Student: The target is a bacterial DUF190 domain-containing protein: MGYRRESLGRLAVFLMPSLKLKRRGPDGIAIEDRIHRFLIGNFAGYTVETGNILGYWKDGRGEEHYGEHRLFRVAFTGKDRVAVLEAFLAAVAAEIGERSIYLETGEDAWLIYPDDGA

The starting minibinder is: SDEQLDRLIQSIAAAMQSLRQSLRSLAAEIADLKRNGAGTGEGRRRLRAAQNRYANTADSLGFLEYVHSKHLEEQAERRRQQ

Predicted structure:
């Protein structure tokens, strides 16, 4: 090999509804800023696509989700980071009133729900 | 269901514990850098980065604590209605 590479570890991808990223919590911090702080504080790195991404999926109740989303791609080394990310996404979904957040970990795709889904 | 709410509460609590451990590790790193790294440009840059990481992780812990508290209040309300 005439070059060198360094692993950044594992990869996850999650989608956030573009229109809800500017919502502010009770402390006045926008959700997009909360996500930024969380990712740079707890993960090796991330990228975000700033353009529109149309997302489509059906949830467990058969309801279709279709709309513009922001894509976040996250790198990390510890297996425990997946559970932390999942819990954070569930917490964010509760705060912005989303039924679920789409998450890819490795070759798997998941819907992260904030509650029991009454 | 009450079981699902309990599992969500437990998941958030586990993430909070993980972040608390991260903060303890960062505090130790910051202390070491203040002792051994403040005399160089690289050391000062590493110290600032560690402090920023600490602040951002602390913010995330605060957010999770807030959401955790809301879910505990919901759980308590459900129990009062039984």
């Amino acid at each position: 090999m005439g070059y060198r590479r360094e692993s950044l570890g594992r990869l996850a991808v999650f989608l956030m509804p573009s229109l809800k990223l500017k919502r502010r919590g009770p402390d006045g911090i926008a959700i997009e800023d909360r996500i930024h702080r969380f990712l740079i504080g707890n993960f090796a790195g991330y990228t975000v696509e700033t353009g529109n991404i149309l997302g489509y999926w059906k949830d467990g109740r058969g309801e279709e989700h279709y709309g513009e989303h922001r894509l976040f791609r996250v790198a990390f080394t510890g297996k425990d980071r997946v559970a932390v990310l999942e819990a954070f996404l569930a917490a964010v979904a509760a705060e912005i009133g989303e039924r679920s957040i789409y998450l890819e970990t490795g070759e798997d795709a998941w819907l992260i729900y904030p509650d029991d889904g009454a | 269901s009450d079981e699902q709410l309990d599992r969500l509460i437990q998941s958030i609590a586990a993430a909070m514990q993980s972040l608390r451990q991260s903060l303890r590790s960062l505090a130790a790193e910051i202390a070491d850098l203040k002792r051994n790294g403040a005399g160089t440009g690289e050391g000062r840059r590493r110290l600032r980065a560690a402090q920023n990481r600490y602040a951002n992780t602390a913010d995330s812990l605060g957010f999770l604590e807030y959401v955790h508290s809301k879910h505990l209040e919901e759980q308590a309300e459900r129990r009062r209605q039984q």

Tutor: All structures and outcomes here are computed predictions, untested by experiment.

Student: What do the binder substitutions N56V and T57Q do?

Tutor: On binder helix 2, Asn56 rests against the target's Arg37 and Ile40, and Thr57 hydrogen-bonds to the target backbone at Gly41. The predicted loss is large, with no reliable binding mode. Valine's branching or glutamine's length may fit poorly here.

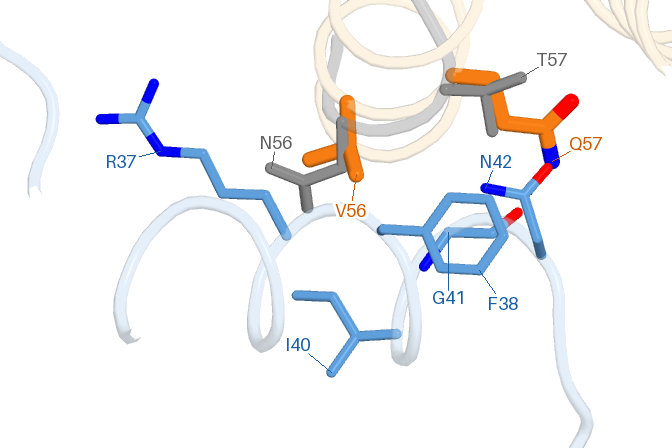
N56V and T57Q near target Arg37, Ile40 and Gly41, with old side chains gray, new ones orange and target residues blue. In every panel, a dashed line is a polar contact in that particular model; the description keeps to bonds found in a majority of the models.

Student: And S18E with F63Y?

Tutor: Ser18, on helix 1, hydrogen-bonds to target Asp80 and Arg81, while Phe63 nestles among target Arg34, Phe88, Ala91, Val92 and Glu95. The modelled interface deteriorates. Glu18 touches target Val84 but sits near the like-charged Asp80. Tyr63 hydrogen-bonds to Glu95 and loses Ala91 and Val92, suggesting that its hydroxyl draws the ring off that nonpolar patch.

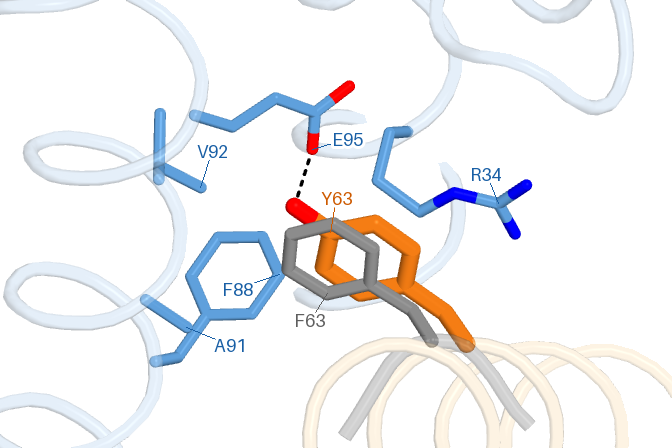
F63Y among target Arg34, Phe88, Ala91, Val92 and Glu95.

Student: What about L64I and K70A?

Tutor: Leu64 lies against target Phe88, and Lys70 forms a salt bridge with target Glu95. A large predicted loss follows, and the binder's placement becomes uncertain. Altered shape beside Phe88 or the missing charge could be responsible.

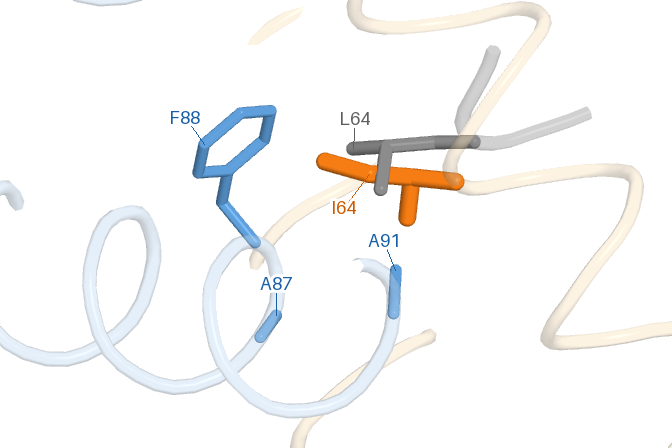
L64I beside target Ala87, Phe88 and Ala91.

Student: How does T57H with R78Y fare?

Tutor: Thr57 bonds to the backbone of target Gly41, and Arg78 only grazes target Asp116. The modelled interface deteriorates sharply, leaving no dependable contacts to read. A histidine ring may be awkward so near the target backbone.

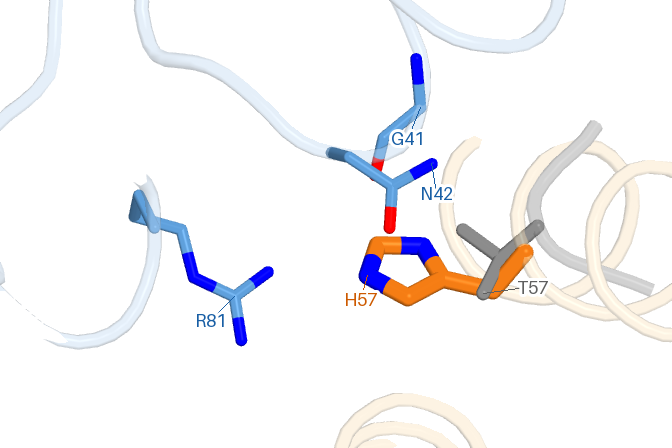
T57H near target Gly41, Asn42 and Arg81.

Student: And Y66W with K70Q?

Tutor: Tyr66 leans on Pro26 in a target loop, and Lys70 pairs with target Glu95. This design takes a large predicted loss and has no convincing placement. Tryptophan may be too bulky, though its effect cannot be separated from losing the lysine.

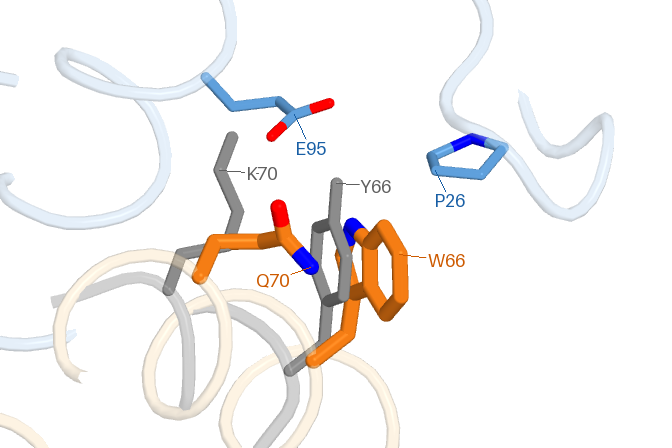
Y66W and K70Q with target Pro26 and Glu95.

Student: What happens with K34E and Y66R?

Tutor: The binder's Lys34, on helix 1, has no lasting target contact, and Tyr66 touches target Pro26. The modelled interface improves, making this the running best. Glu34 also lacks a steady partner, Arg66 sits near the target's like-charged Arg34, and the binder's Lys70 loses its salt bridge. These contacts don't explain the gain, but they suggest that bridge is dispensable.

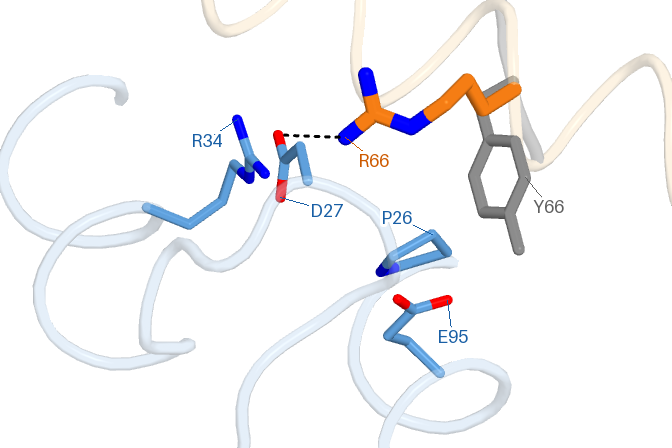
Y66R near target Pro26, Asp27, Arg34 and Glu95.

Student: From there, what about S1A and R66V?

Tutor: Ser1, at the binder's tip, brushes target Gly117, and Arg66 neighbours target Arg34. The result is a large predicted loss, without a trustworthy complex. Short, branched valine may suit this helical position less well than arginine.

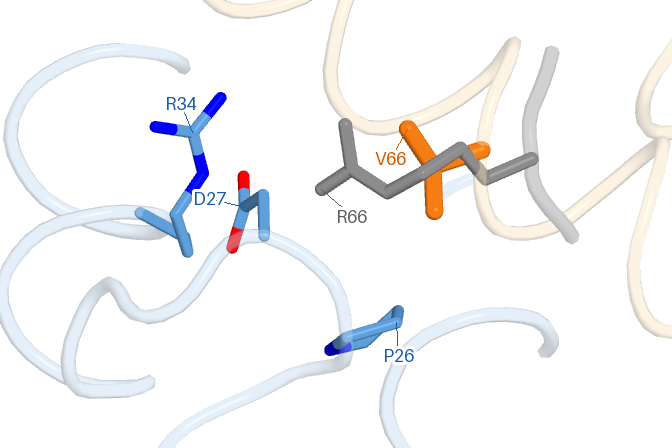
R66V near target Pro26, Asp27 and Arg34.

Student: And L5R with D59E?

Tutor: Leu5, on helix 1, touches target Asp115. Asp59, on helix 2, bridges to target Arg34 and Arg37, close to target Asp27. Here the modelled interface deteriorates. Arg5 pairs with target Asp116, and Glu59 reaches target Ile29 but keeps only the Arg34 salt bridge. Aspartate's shorter reach may be better for engaging both arginines.

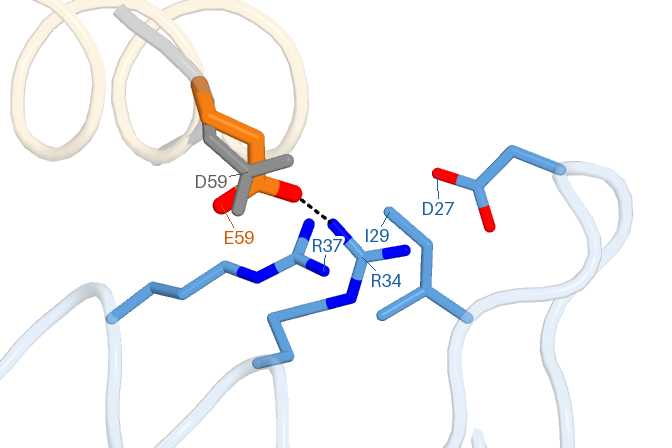
D59E with target Asp27, Ile29, Arg34 and Arg37.

Student: What do N56F and R66M do?

Tutor: Asn56 contacts target Arg37 and Ile40, and Arg66 lies near target Arg34. They bring a large predicted loss. Yet Phe56 keeps the same neighbours, Met66 touches target Pro26, and binder Val67 and Lys70 both engage target Glu95. The contacts leave this loss unexplained.

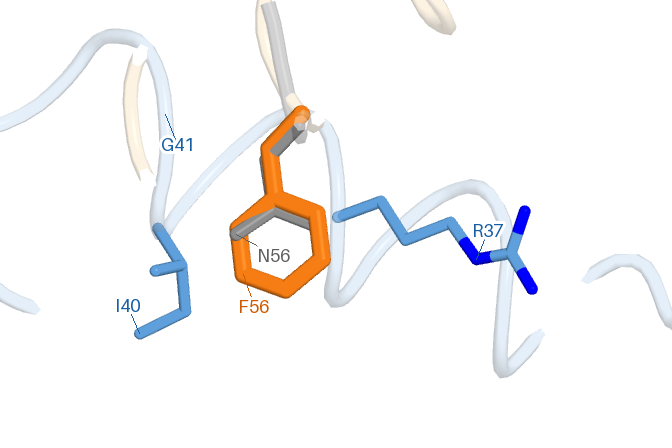
N56F beside target Arg37, Ile40 and Gly41.

Student: How about S18D and E74K?

Tutor: Ser18 hydrogen-bonds to target Arg81, while Glu74, on helix 2, has no consistent partner. A predicted gain makes this design the running best. Asp18 forms a salt bridge with Arg81 and touches target Val84, despite target Asp80 nearby. Lys74 pairs with target Asp115, which binder Leu5 no longer touches. Either new charge pair could account for the gain.

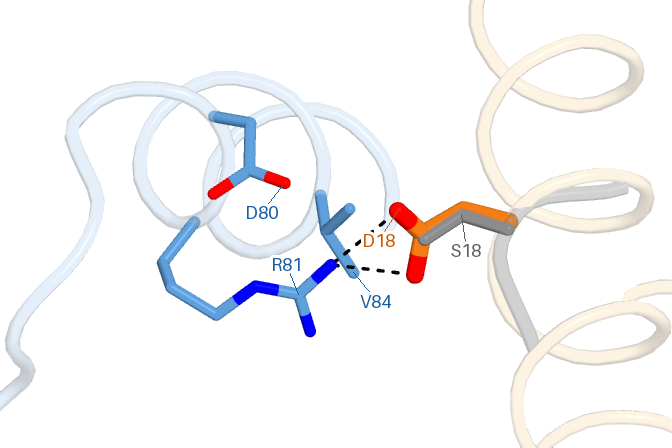
S18D with target Asp80, Arg81 and Val84.

Student: And L5R with H71L?

Tutor: Leu5 now has no steady contact, and His71 lightly touches target Ala94 and Asp115. The outcome is a predicted loss. Arg5 only skims Asp115, Leu71 finds no stable partner, and binder Lys74 loses its salt bridge. The pair may disturb the polar contacts around this target loop.

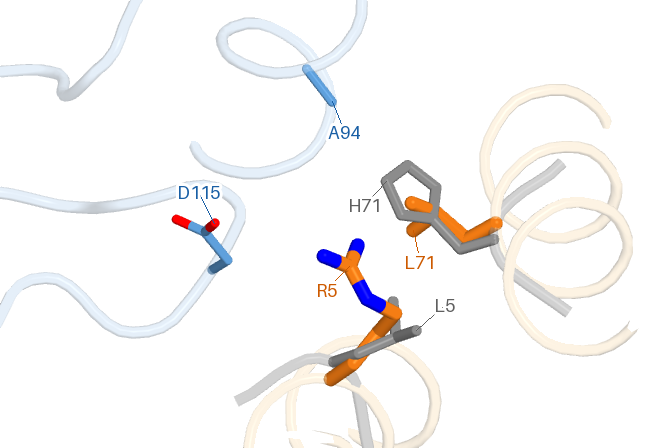
L5R and H71L near target Ala94 and Asp115.

Student: What comes of D6E and T57I?

Tutor: Asp6, on helix 1, has no regular target contact, while Thr57 hydrogen-bonds to the target's Gly41 backbone and Asn42. The modelled interface improves, and both substitutions join the running best. Glu6 stays unengaged, and Ile57 rests on Gly41 without those hydrogen bonds. Isoleucine branches as threonine does and may cover the exposed glycine better than glutamine or histidine, though Glu6 could contribute too.

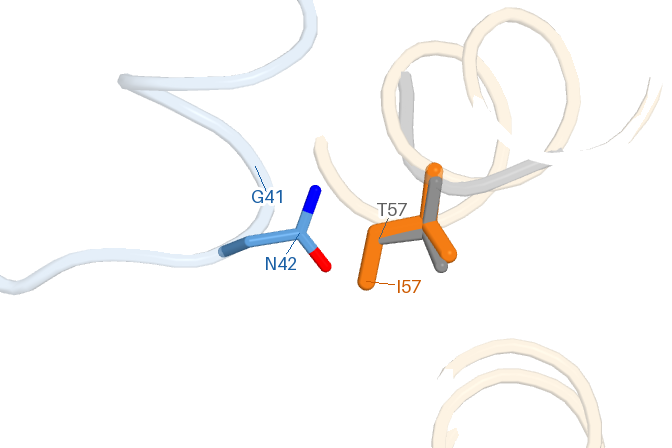
T57I beside target Gly41 and Asn42.

Student: What about N56T and D59I?

Tutor: Asn56 sits against target Arg37 and Ile40, and Asp59 pairs with target Arg34 and Arg37. The modelled interface deteriorates greatly, and no clear binding mode remains. Isoleucine cannot form those salt bridges, a likely cost whatever threonine does.

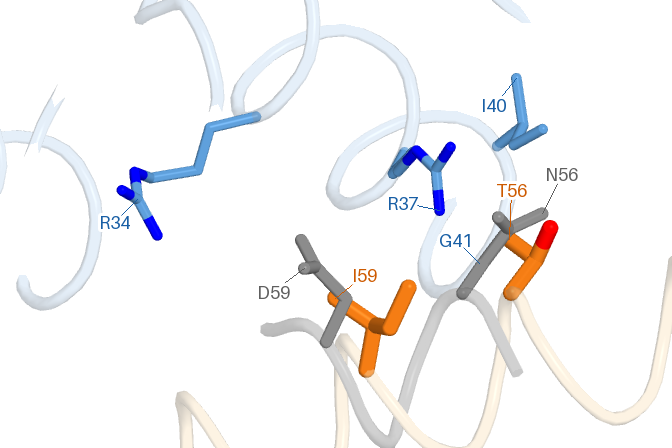
N56T and D59I near target Arg34, Arg37 and Ile40.

Student: And R53T with L64V?

Tutor: Arg53 lies against target Gly41 and hydrogen-bonds to its backbone, while Leu64 meets target Phe88. There is a large predicted loss, with the binder's position unresolved. Both replacements are shorter and may fail to reach their partners.

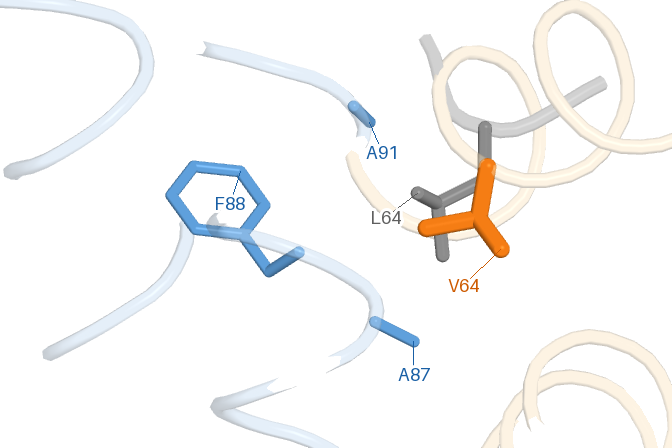
L64V beside target Ala87, Phe88 and Ala91.

Student: How do Q4V and F63R fare?

Tutor: Gln4 touches target Asp116, and Phe63 covers the patch around target Phe88, Ala91 and Val92. The predicted loss is large, and the new contacts are unreliable. Arginine probably suits neither that nonpolar surface nor the positive charge of the adjacent target Arg34.

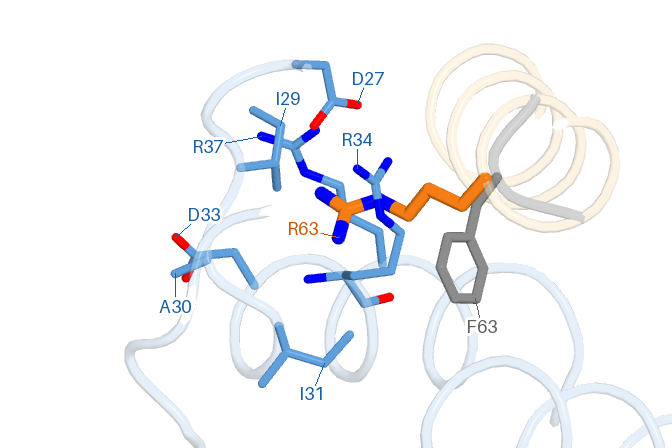
F63R laid onto the earlier design's pose, near target Asp27, Ile31, Arg34 and Arg37.

Student: And N56Q with D59Y?

Tutor: Asn56 adjoins target Arg37 and Ile40, and Asp59 bridges target Arg34 and Arg37. The modelled interface deteriorates severely, with no settled placement. Tyrosine removes the negative charge, and two larger side chains may crowd Arg37.

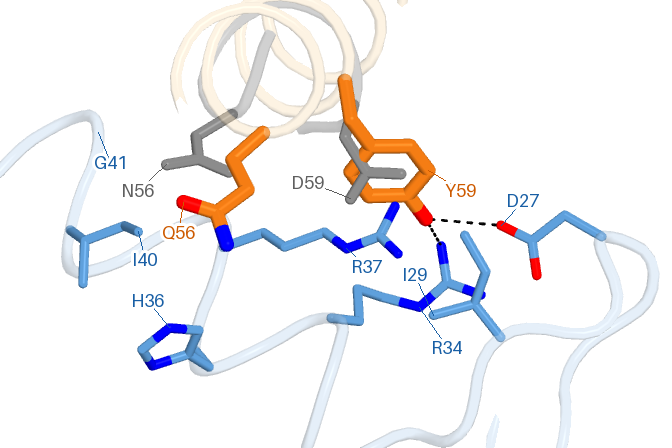
D59Y and N56Q near target Arg34, Arg37 and Ile40.

Student: What about F63W and V67D?

Tutor: Phe63 occupies the target's nonpolar patch, and Val67, a helical turn along, touches target Ala91. This design shows a large predicted loss and cannot be placed reliably. Tryptophan may overfill the site, while aspartate would put a negative charge beside nonpolar Ala91 and near target Glu95.

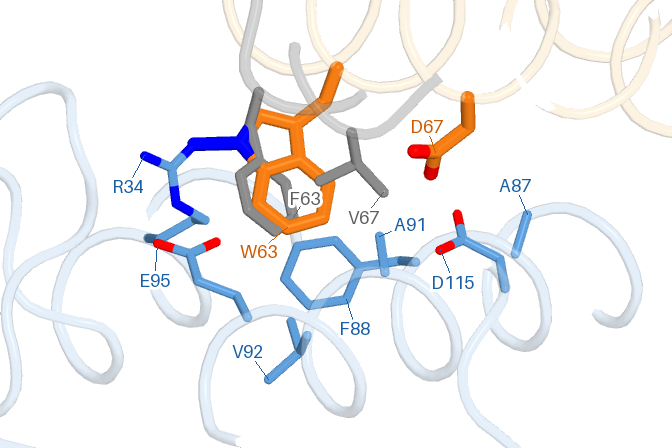
F63W and V67D among target Phe88, Ala91, Val92 and Glu95.

Student: Which design is best overall?

Tutor: The one carrying D6E, S18D, K34E, T57I, Y66R and E74K, a large predicted gain over the start: SDEQLERLIQSIAAAMQDLRQSLRSLAAEIADLERNGAGTGEGRRRLRAAQNRYANIADSLGFLERVHSKHLEKQAERRRQQ

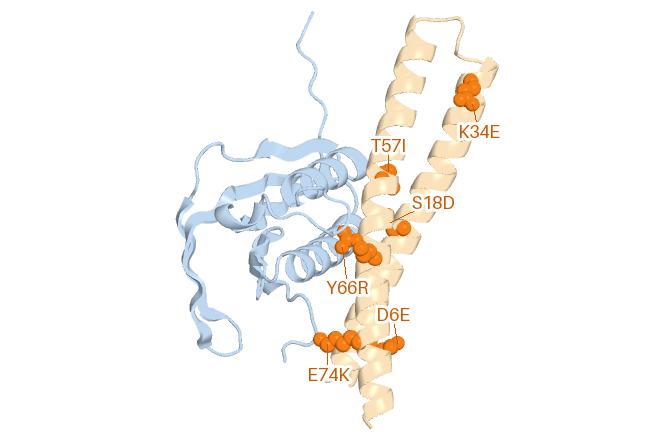
The final complex, with the target pale blue, the binder pale orange and side chains that differ from the start as orange spheres.

Student: What does this target want from a binder?

Tutor: The predictions favor a nonpolar core on helix 2, with Phe63, Leu64 and Val67 against the target's Phe88, Ala91 and Val92, and Ser60 against its Phe38. Beside that core, they favor a short acid, Asp59, between target Arg34 and Arg37, a compact Asn56 by target Ile40, and Arg53 and Ile57 on target Gly41.

At the edges, they favor complementary charges. In the final model, binder Asp18, Arg66 and Arg78 pair with target Arg81, Glu95 and Asp116 respectively, although the bridge from binder Lys74 no longer appears.

They disfavor enlarging or charging Phe63, swapping Leu64 for isoleucine or valine, charging Val67, lengthening or neutralizing Asp59, shortening Arg53, replacing Asn56, and putting glutamine or histidine at 57. Every substitution comes paired with another, so each preference for a single position remains an inference.